# Mutations at a nanobody interface with dynein light chain

The target is eukaryotic dynein light chain.

Target sequence: MSEELQQESVDITSAALEKFTIEKDIAAQIKKEFDRRHGPTWHVVVGKNFGSYVTHETKHFIYFYVGSLAILIWKS

Starting nanobody, numbered sequentially along the chain: QVQLVESGGGLVQAGGSLKVSCAASGRTSDIRRMAWFRQAPGKEREFVSGILRDGSTNYADSVKGRFTISRDNTKNTVSLQMDSLKPEDTAVYYCAASVIGLIGLRGERYFDYWGQGTQVTVSS

Predicted starting complex, target first:
């Protein structure tokens, strides 16, 4: 995933964390922004403990932590 | 609260080697990435190297192949081994820490905690 997309992912996530505290609301906001900016269809999971098994487009998958919170973003 | 303390700076001749270290203390459980930045006189602070908890690393192009970042998991310390030093490496070296676990983020704005810096001077 490009450095530019990594930076954008963090900026969008940080803005969502300023507005929302509930994980599903954070995920919904991140997804909404990615769909708006990059077109459908993006998927987002936010949580502290989850497993995942996903299929994604090449270079359209990012997984990172903000503190103890895990953020998973992908396009398929 | 996280405190970062750098050590190991000094004066070295061009072509020489030096190791700087950073000790992290306090509430370090949320720290996902540590990095070194440097600031030469009259210049903006620039990214040098970073390391994630999983050991993934990256380097600024100007230091790649000469500098090696490493982490001591037992002491919450991060070190930067600097080999083949050049006069242009002269700077104050800052340790920084981030709660964000993405290696590609090189900007200062992505780092939450900063040390006071240690001076590295490379004479010609």
């Amino acid at each position: 995933m490009s450095e530019e997309l990594q930076q954008e992912s963090v900026d969008i996530t940080s803005a969502a964390l300023e507005k929302f505290t509930i994980e599903k609301d954070i995920a919904a906001q991140i997804k909404k922004e990615f769909d708006r900016r990059h077109g459908p269809t993006w998927h987002v999971v936010v949580g502290k403990n989850f497993g995942s098994y996903v299929t994604h487009e090449t270079k359209h998958f990012i997984y990172f932590y903000v503190g103890s919170l895990a953020i998973l973003i992908w396009k398929s | 609260q996280v405190q970062l303390v750098e050590s190991g700076g000094g004066l070295v001749q061009a072509g020489g080697s030096l190791k700087v270290s950073c000790a992290a203390s306090g509430r370090t459980s949320d720290i996902r990435r540590m990095a070194w930045f440097r600031q030469a006189p009259g210049k903006e602070r620039e990214f040098v190297s970073g390391i994630l908890r999983d050991g993934s690393t990256n380097y600024a192009d100007s230091v790649k192949g000469r500098f090696t970042i490493s982490r001591d998991n037992t002491k919450n310390t991060v070190s930067l081994q600097m080999d083949s030093l050049k006069p242009e490496d002269t700077a104050v070296y800052y340790c920084a820490a981030s709660v964000i676990g993405l290696i590609g983020l090189r900007g200062e704005r992505y780092f939450d905690y900063w040390g006071q810096g240690t001076q590295v001077t490379v004479s010609s």

All structures and binding effects described here are predicted by computation, and none has been measured in the laboratory.

## CDR1 and the middle of CDR3

The first design makes the binder mutations Asp30→Asn/Arg106→His, in CDR1 and CDR3 respectively, and the predicted effect is neutral. Asn30 rests against target loop residue Gly67 as the aspartate does, and His106, like the arginine, only grazes target Glu3. A hydrogen bond from the binder's Gly104 backbone to target Gln6 disappears at no evident net cost. The starting nanobody remains the current lead.

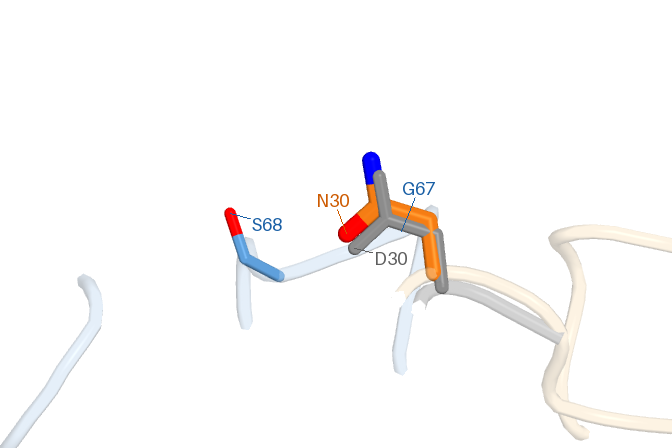
Asp30→Asn beside target Gly67 and Ser68, with the old side chain in gray, the new one in orange and target residues in blue. Dashes in these pictures mark polar contacts in a single prediction; only those that persist from model to model count as bonds in the text.

Ile103→Thr, in CDR3, is predicted to improve binding. Both side chains only brush target Gln6, and binder Leu105 loses its contact with that residue, so the contacts do not explain the gain. A smaller, polar side chain may suit a position with little target surface to cover. This design becomes the current lead.

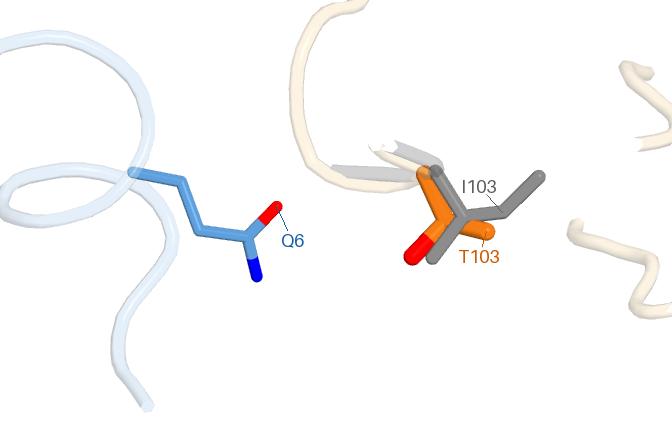
Ile103→Thr near target Gln6.

## Contacts with the target's helix and strand

The CDR3 pair Gly104→Glu/Arg109→Leu is computed to be strongly unfavorable. Glu104 lies against target Gln6 in place of the glycine's backbone hydrogen bond, while Leu109 gives up a salt bridge to target Asp11 and finds no lasting partner. The current lead's salt bridge from Arg106 to target Glu3 also breaks. Making the loop more negative probably suits this acidic helix poorly, although the two effects cannot be separated.

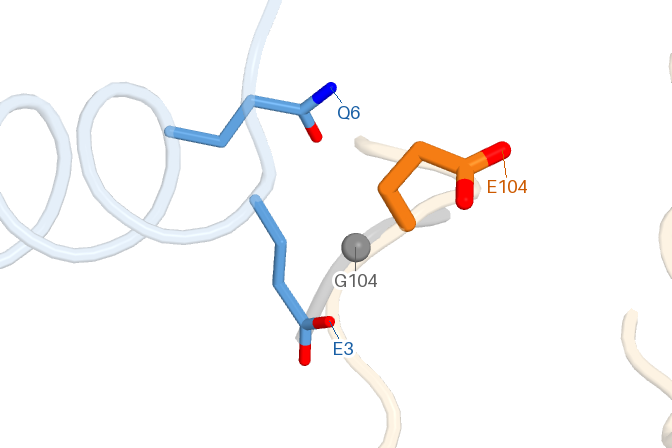
Gly104→Glu with target Glu3 and Gln6.

For Arg32→Phe in CDR1, the predicted effect is large and negative. The ring keeps the arginine's contact with target strand residue Tyr65 but cannot replace its hydrogen bond to the target's Gly67 backbone. The backbone bond between binder Gly101 and target Tyr65 goes too, suggesting that Arg32 helps hold CDR3 along the strand.

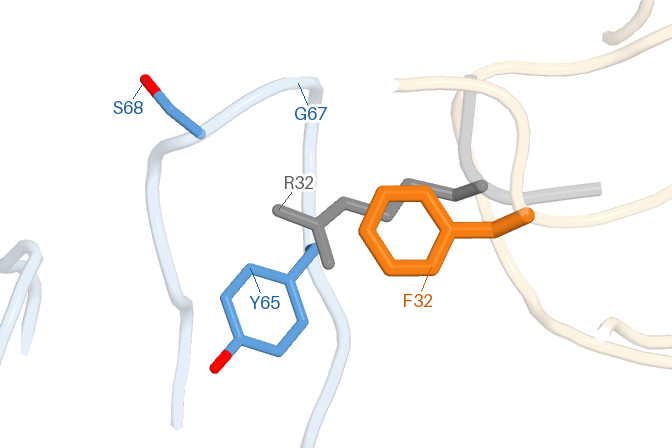
Arg32→Phe with target Tyr65, Gly67 and Ser68.

Gly101→Thr/Gly104→Arg is predicted to destabilize the complex severely. In the current lead, these CDR3 glycines hydrogen-bond through their backbones to target Tyr65 and Gln6, respectively. The mutant cannot be placed reliably on the target, so its contacts are unknown. Added side chains may crowd the loop or restrict backbone angles that glycine allows.

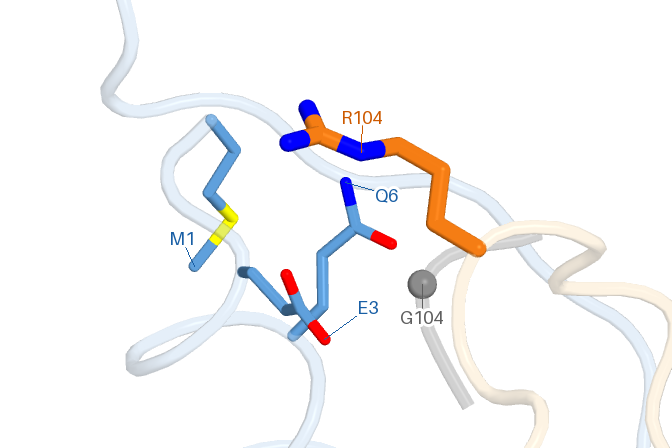
Gly104→Arg with target Met1, Glu3 and Gln6.

With Gly104→Leu/Tyr110→Thr, both in CDR3, the design is far inferior by the score. Again, no dependable bound arrangement emerges. The pair adds bulk where the loop meets target Gln6 and removes the ring that covers target Gln7 and Val10, and either change could be responsible.

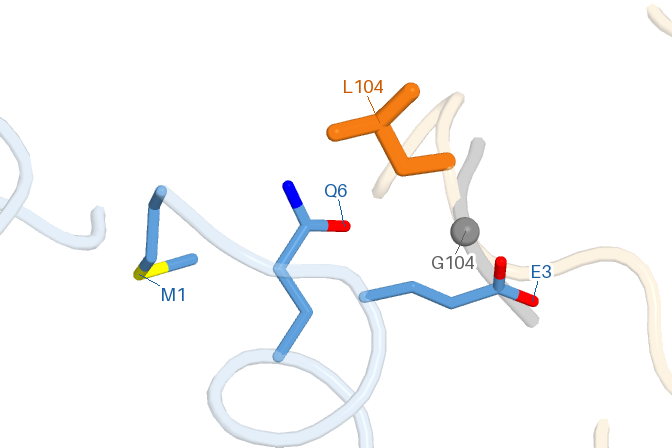
Gly104→Leu with target Met1, Glu3 and Gln6.

Val99→His/Gly104→Asn, also in CDR3, is predicted to impair binding. His99 preserves the valine's backbone hydrogen bond with target Gly67. Asn104 touches target Glu3 and Gln6 and hydrogen-bonds to the latter, but binder Arg106 loses its salt bridge to Glu3. The new polar contacts may not repay the disturbance to the loop.

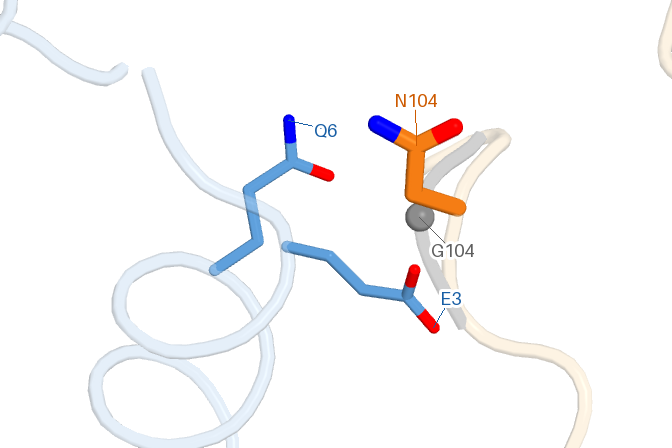
Gly104→Asn with target Glu3 and Gln6.

On its own, Tyr110→Arg is computed to be highly unfavorable. The arginine keeps contact with target Val10, hydrogen-bonds to Gln7 and forms a salt bridge with Asp11, while the bridge from binder Arg106 to target Glu3 is lost. A flat aromatic ring plausibly covers this face of the helix better than a flexible charged chain, even one with good polar partners.

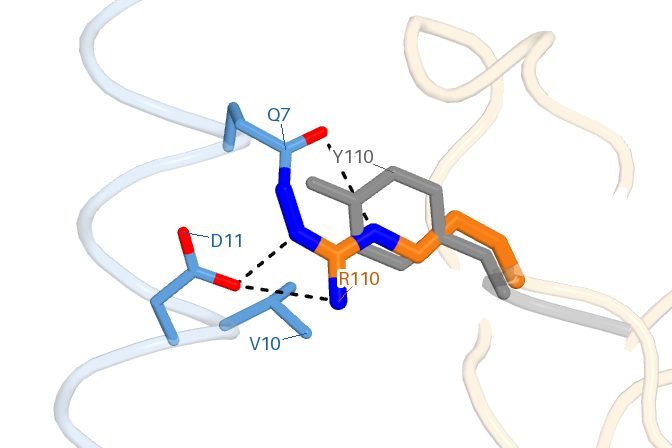
Tyr110→Arg with target Gln7, Val10 and Asp11.

## The end of the target's strand and its hydrophobic patch

The predicted effect of Val99→Phe/Thr103→Gln in CDR3 is negative. Phe99 retains the backbone bond with target Gly67, and Gln103, like the threonine, hardly reaches target Gln6. These unchanged contacts leave the decline unexplained.

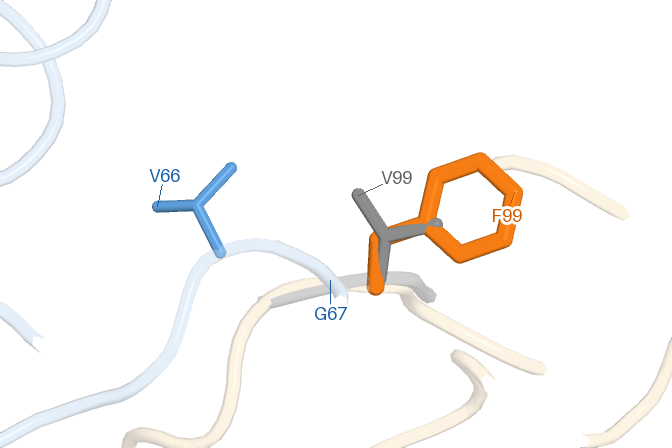
Val99→Phe beside target Val66 and Gly67.

Arg32→Gly/Leu102→Ile, spanning CDR1 and CDR3, is predicted to impair binding greatly. In the current lead, Arg32 engages target Tyr65 and Gly67, while Leu102 nestles against target Gln6 and the hydrophobic strand residues Ile62 and Phe64. The mutant has no trustworthy placement. Losing Arg32 is a plausible cause, given the phenylalanine result, but this pair does not isolate it.

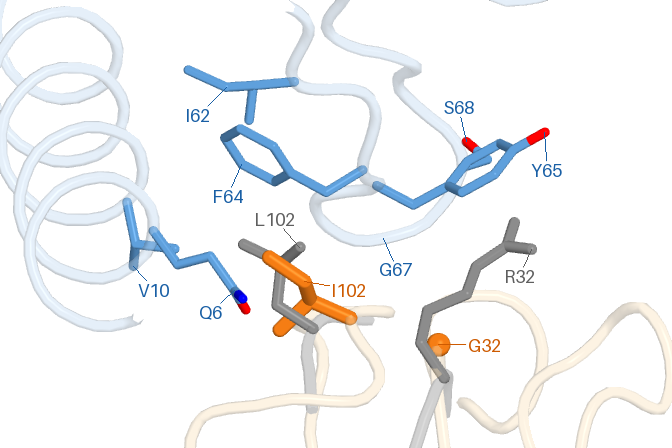
Arg32→Gly/Leu102→Ile with target residues including Gln6, Ile62, Phe64, Tyr65 and Gly67.

The CDR3 mutations Leu102→Phe/Gly104→Ala give a design that is much inferior by the score. Its position on the target is too uncertain to assign contacts. A rigid ring may fit poorly where the leucine meets target Ile62 and Phe64, or even a methyl group at binder position 104 may distort the loop.

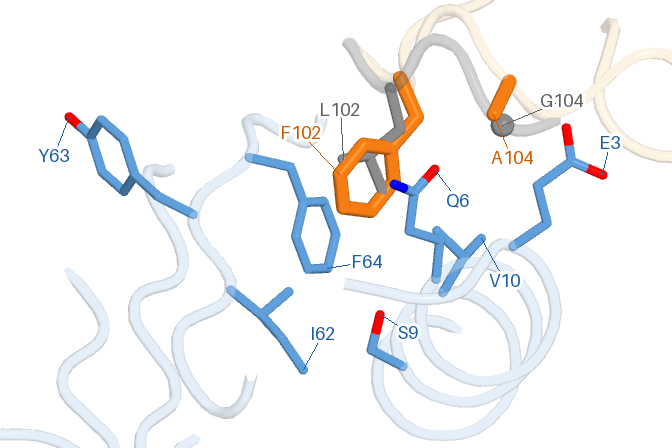
Leu102→Phe/Gly104→Ala with target residues including Glu3, Gln6, Val10, Ile62 and Phe64.

Val99→Asp, near the start of CDR3, is predicted to destabilize the complex. The aspartate keeps the backbone bond with target Gly67 and also presses against that residue. Since histidine and phenylalanine likewise keep this bond in poorer designs, valine's value may lie in a compact, branched shape that supports an extended backbone.

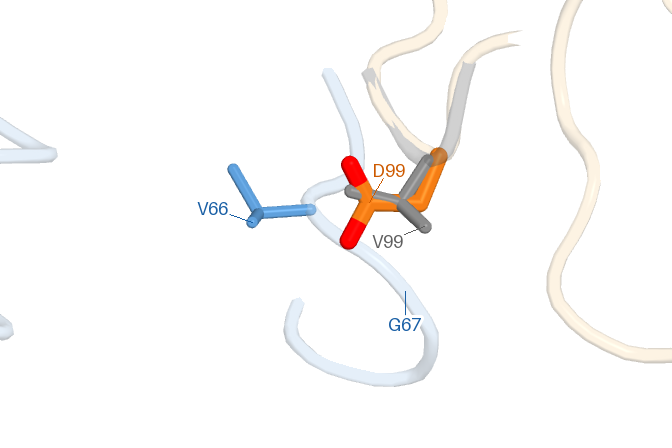
Val99→Asp beside target Val66 and Gly67.

## The binder's loops across the helix and strand

Asp30→Asn/Leu105→Val, in CDR1 and CDR3, is computed to be favorable. Asn30 stays against target Gly67, and Val105 holds the leucine's contacts with target Gln7 and Val10. The shorter side chain may fit the helix more neatly, or removing a negative charge may help. Asn30 also appears in the earlier neutral pair, which hints at Val105 without isolating it. Both mutations join Thr103 in the current lead.

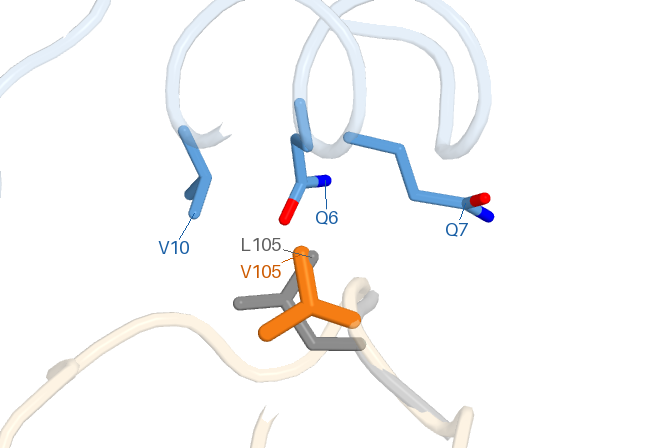
Leu105→Val with target Gln6, Gln7 and Val10.

Repeated on this new background, Val99→Asp has a strongly negative predicted effect. The backbone bond with target Gly67 persists and the aspartate now lies against Val66 and Gly67, but binder Tyr110 loses contact with target Gln7. A carboxylate beside nonpolar surface, with no charged partner, is probably costly and may shift the rest of the loop.

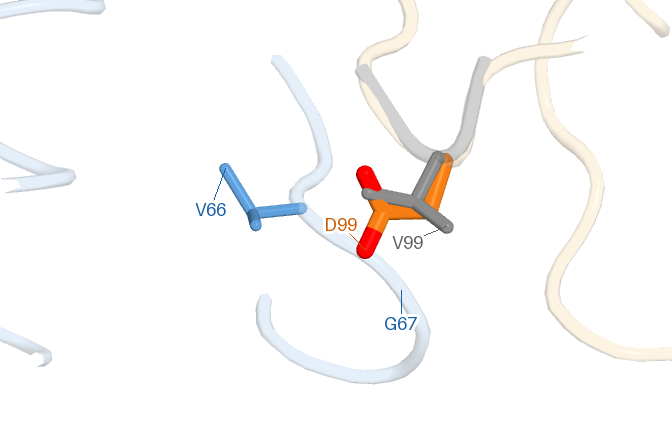
Val99→Asp with target Val66 and Gly67.

Gly101→Ser/Arg106→Tyr, both in CDR3, leaves predicted binding essentially unchanged. Ser101 keeps the backbone pairing with target Tyr65, leans on that residue and adds a hydrogen bond to its backbone. Tyr106 exchanges the salt bridge to target Glu3 for a hydrogen bond and close contact. The binder's Gly104 backbone also gains a bond to target Gln7, and Val105 reaches target Gln6. These additions may merely offset the lost charge pair, and neither mutation is kept.

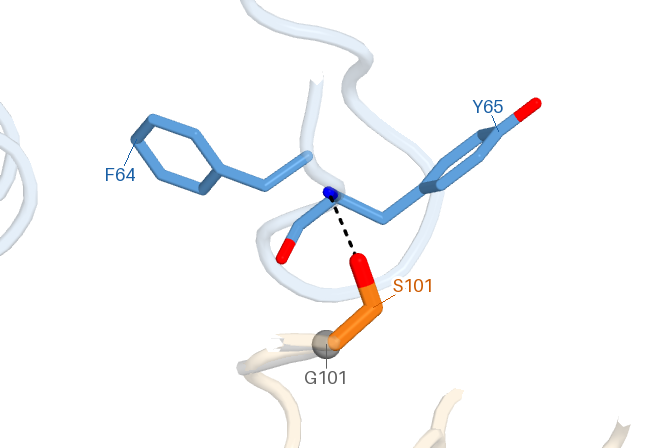
Gly101→Ser with target Phe64 and Tyr65.

The design carrying Thr57→Ala/Leu102→Ile is superior by the score. Binder position 57, in CDR2, has no persistent contact with the target before or after. In CDR3, Ile102 still meets target Gln6 and Phe64 but no longer reaches Ile62, so added contact does not account for the gain. Either mutation might act through loop shape, and both are kept. The result also strengthens the inference that losing Arg32 drives the decline with Arg32→Gly/Leu102→Ile.

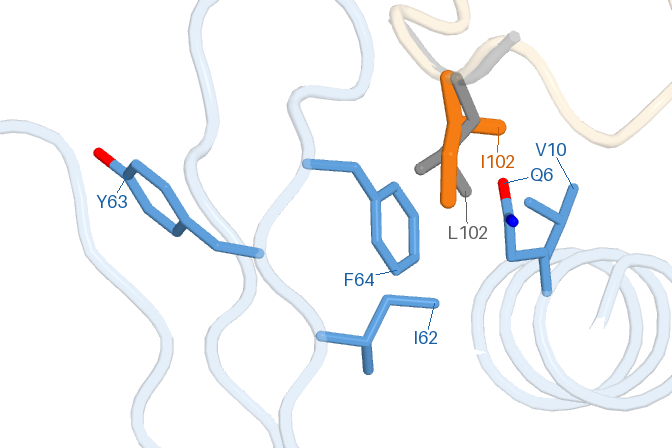
Leu102→Ile with target Gln6, Val10, Ile62, Tyr63 and Phe64.

## The whole interface

The best design overall carries Asp30→Asn/Thr57→Ala/Leu102→Ile/Ile103→Thr/Leu105→Val. It is predicted to bind far better than the starting nanobody, and its interface is modelled with moderate confidence.

Final sequence: QVQLVESGGGLVQAGGSLKVSCAASGRTSNIRRMAWFRQAPGKEREFVSGILRDGSANYADSVKGRFTISRDNTKNTVSLQMDSLKPEDTAVYYCAASVIGITGVRGERYFDYWGQGTQVTVSS

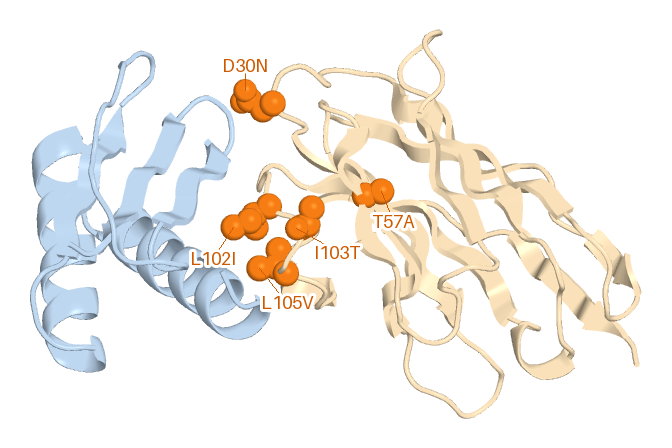
The final complex, with the target in pale blue, the binder in pale orange and side chains that differ from the start as orange spheres.

The predictions favor a binder whose CDR3 follows the target's backbone, pairing Val99 with target Gly67 and Gly101 with target Tyr65, supported by Arg32 from CDR1. Valine is the preferred residue among those tried at 99, and position 101 appears to need a small one, glycine or perhaps serine.

Against the target's Gln6, Gln7, Val10 and Phe64, they favor branched aliphatic side chains at binder positions 100, 102 and 105, together with aromatic Tyr110. Binder Arg106 and Arg109 complement target Glu3 and Asp11, though Arg106 is replaceable in some pairs. Small, neutral polar residues suit binder positions 30 and 103.

The predictions argue against an acid at binder position 99, removing Arg32, or trading the Tyr110 ring for a charge. Gly104 is also best retained, since every design replacing it fares worse, although always alongside a second mutation. Extra contacts alone are a poor guide to predicted binding at this site.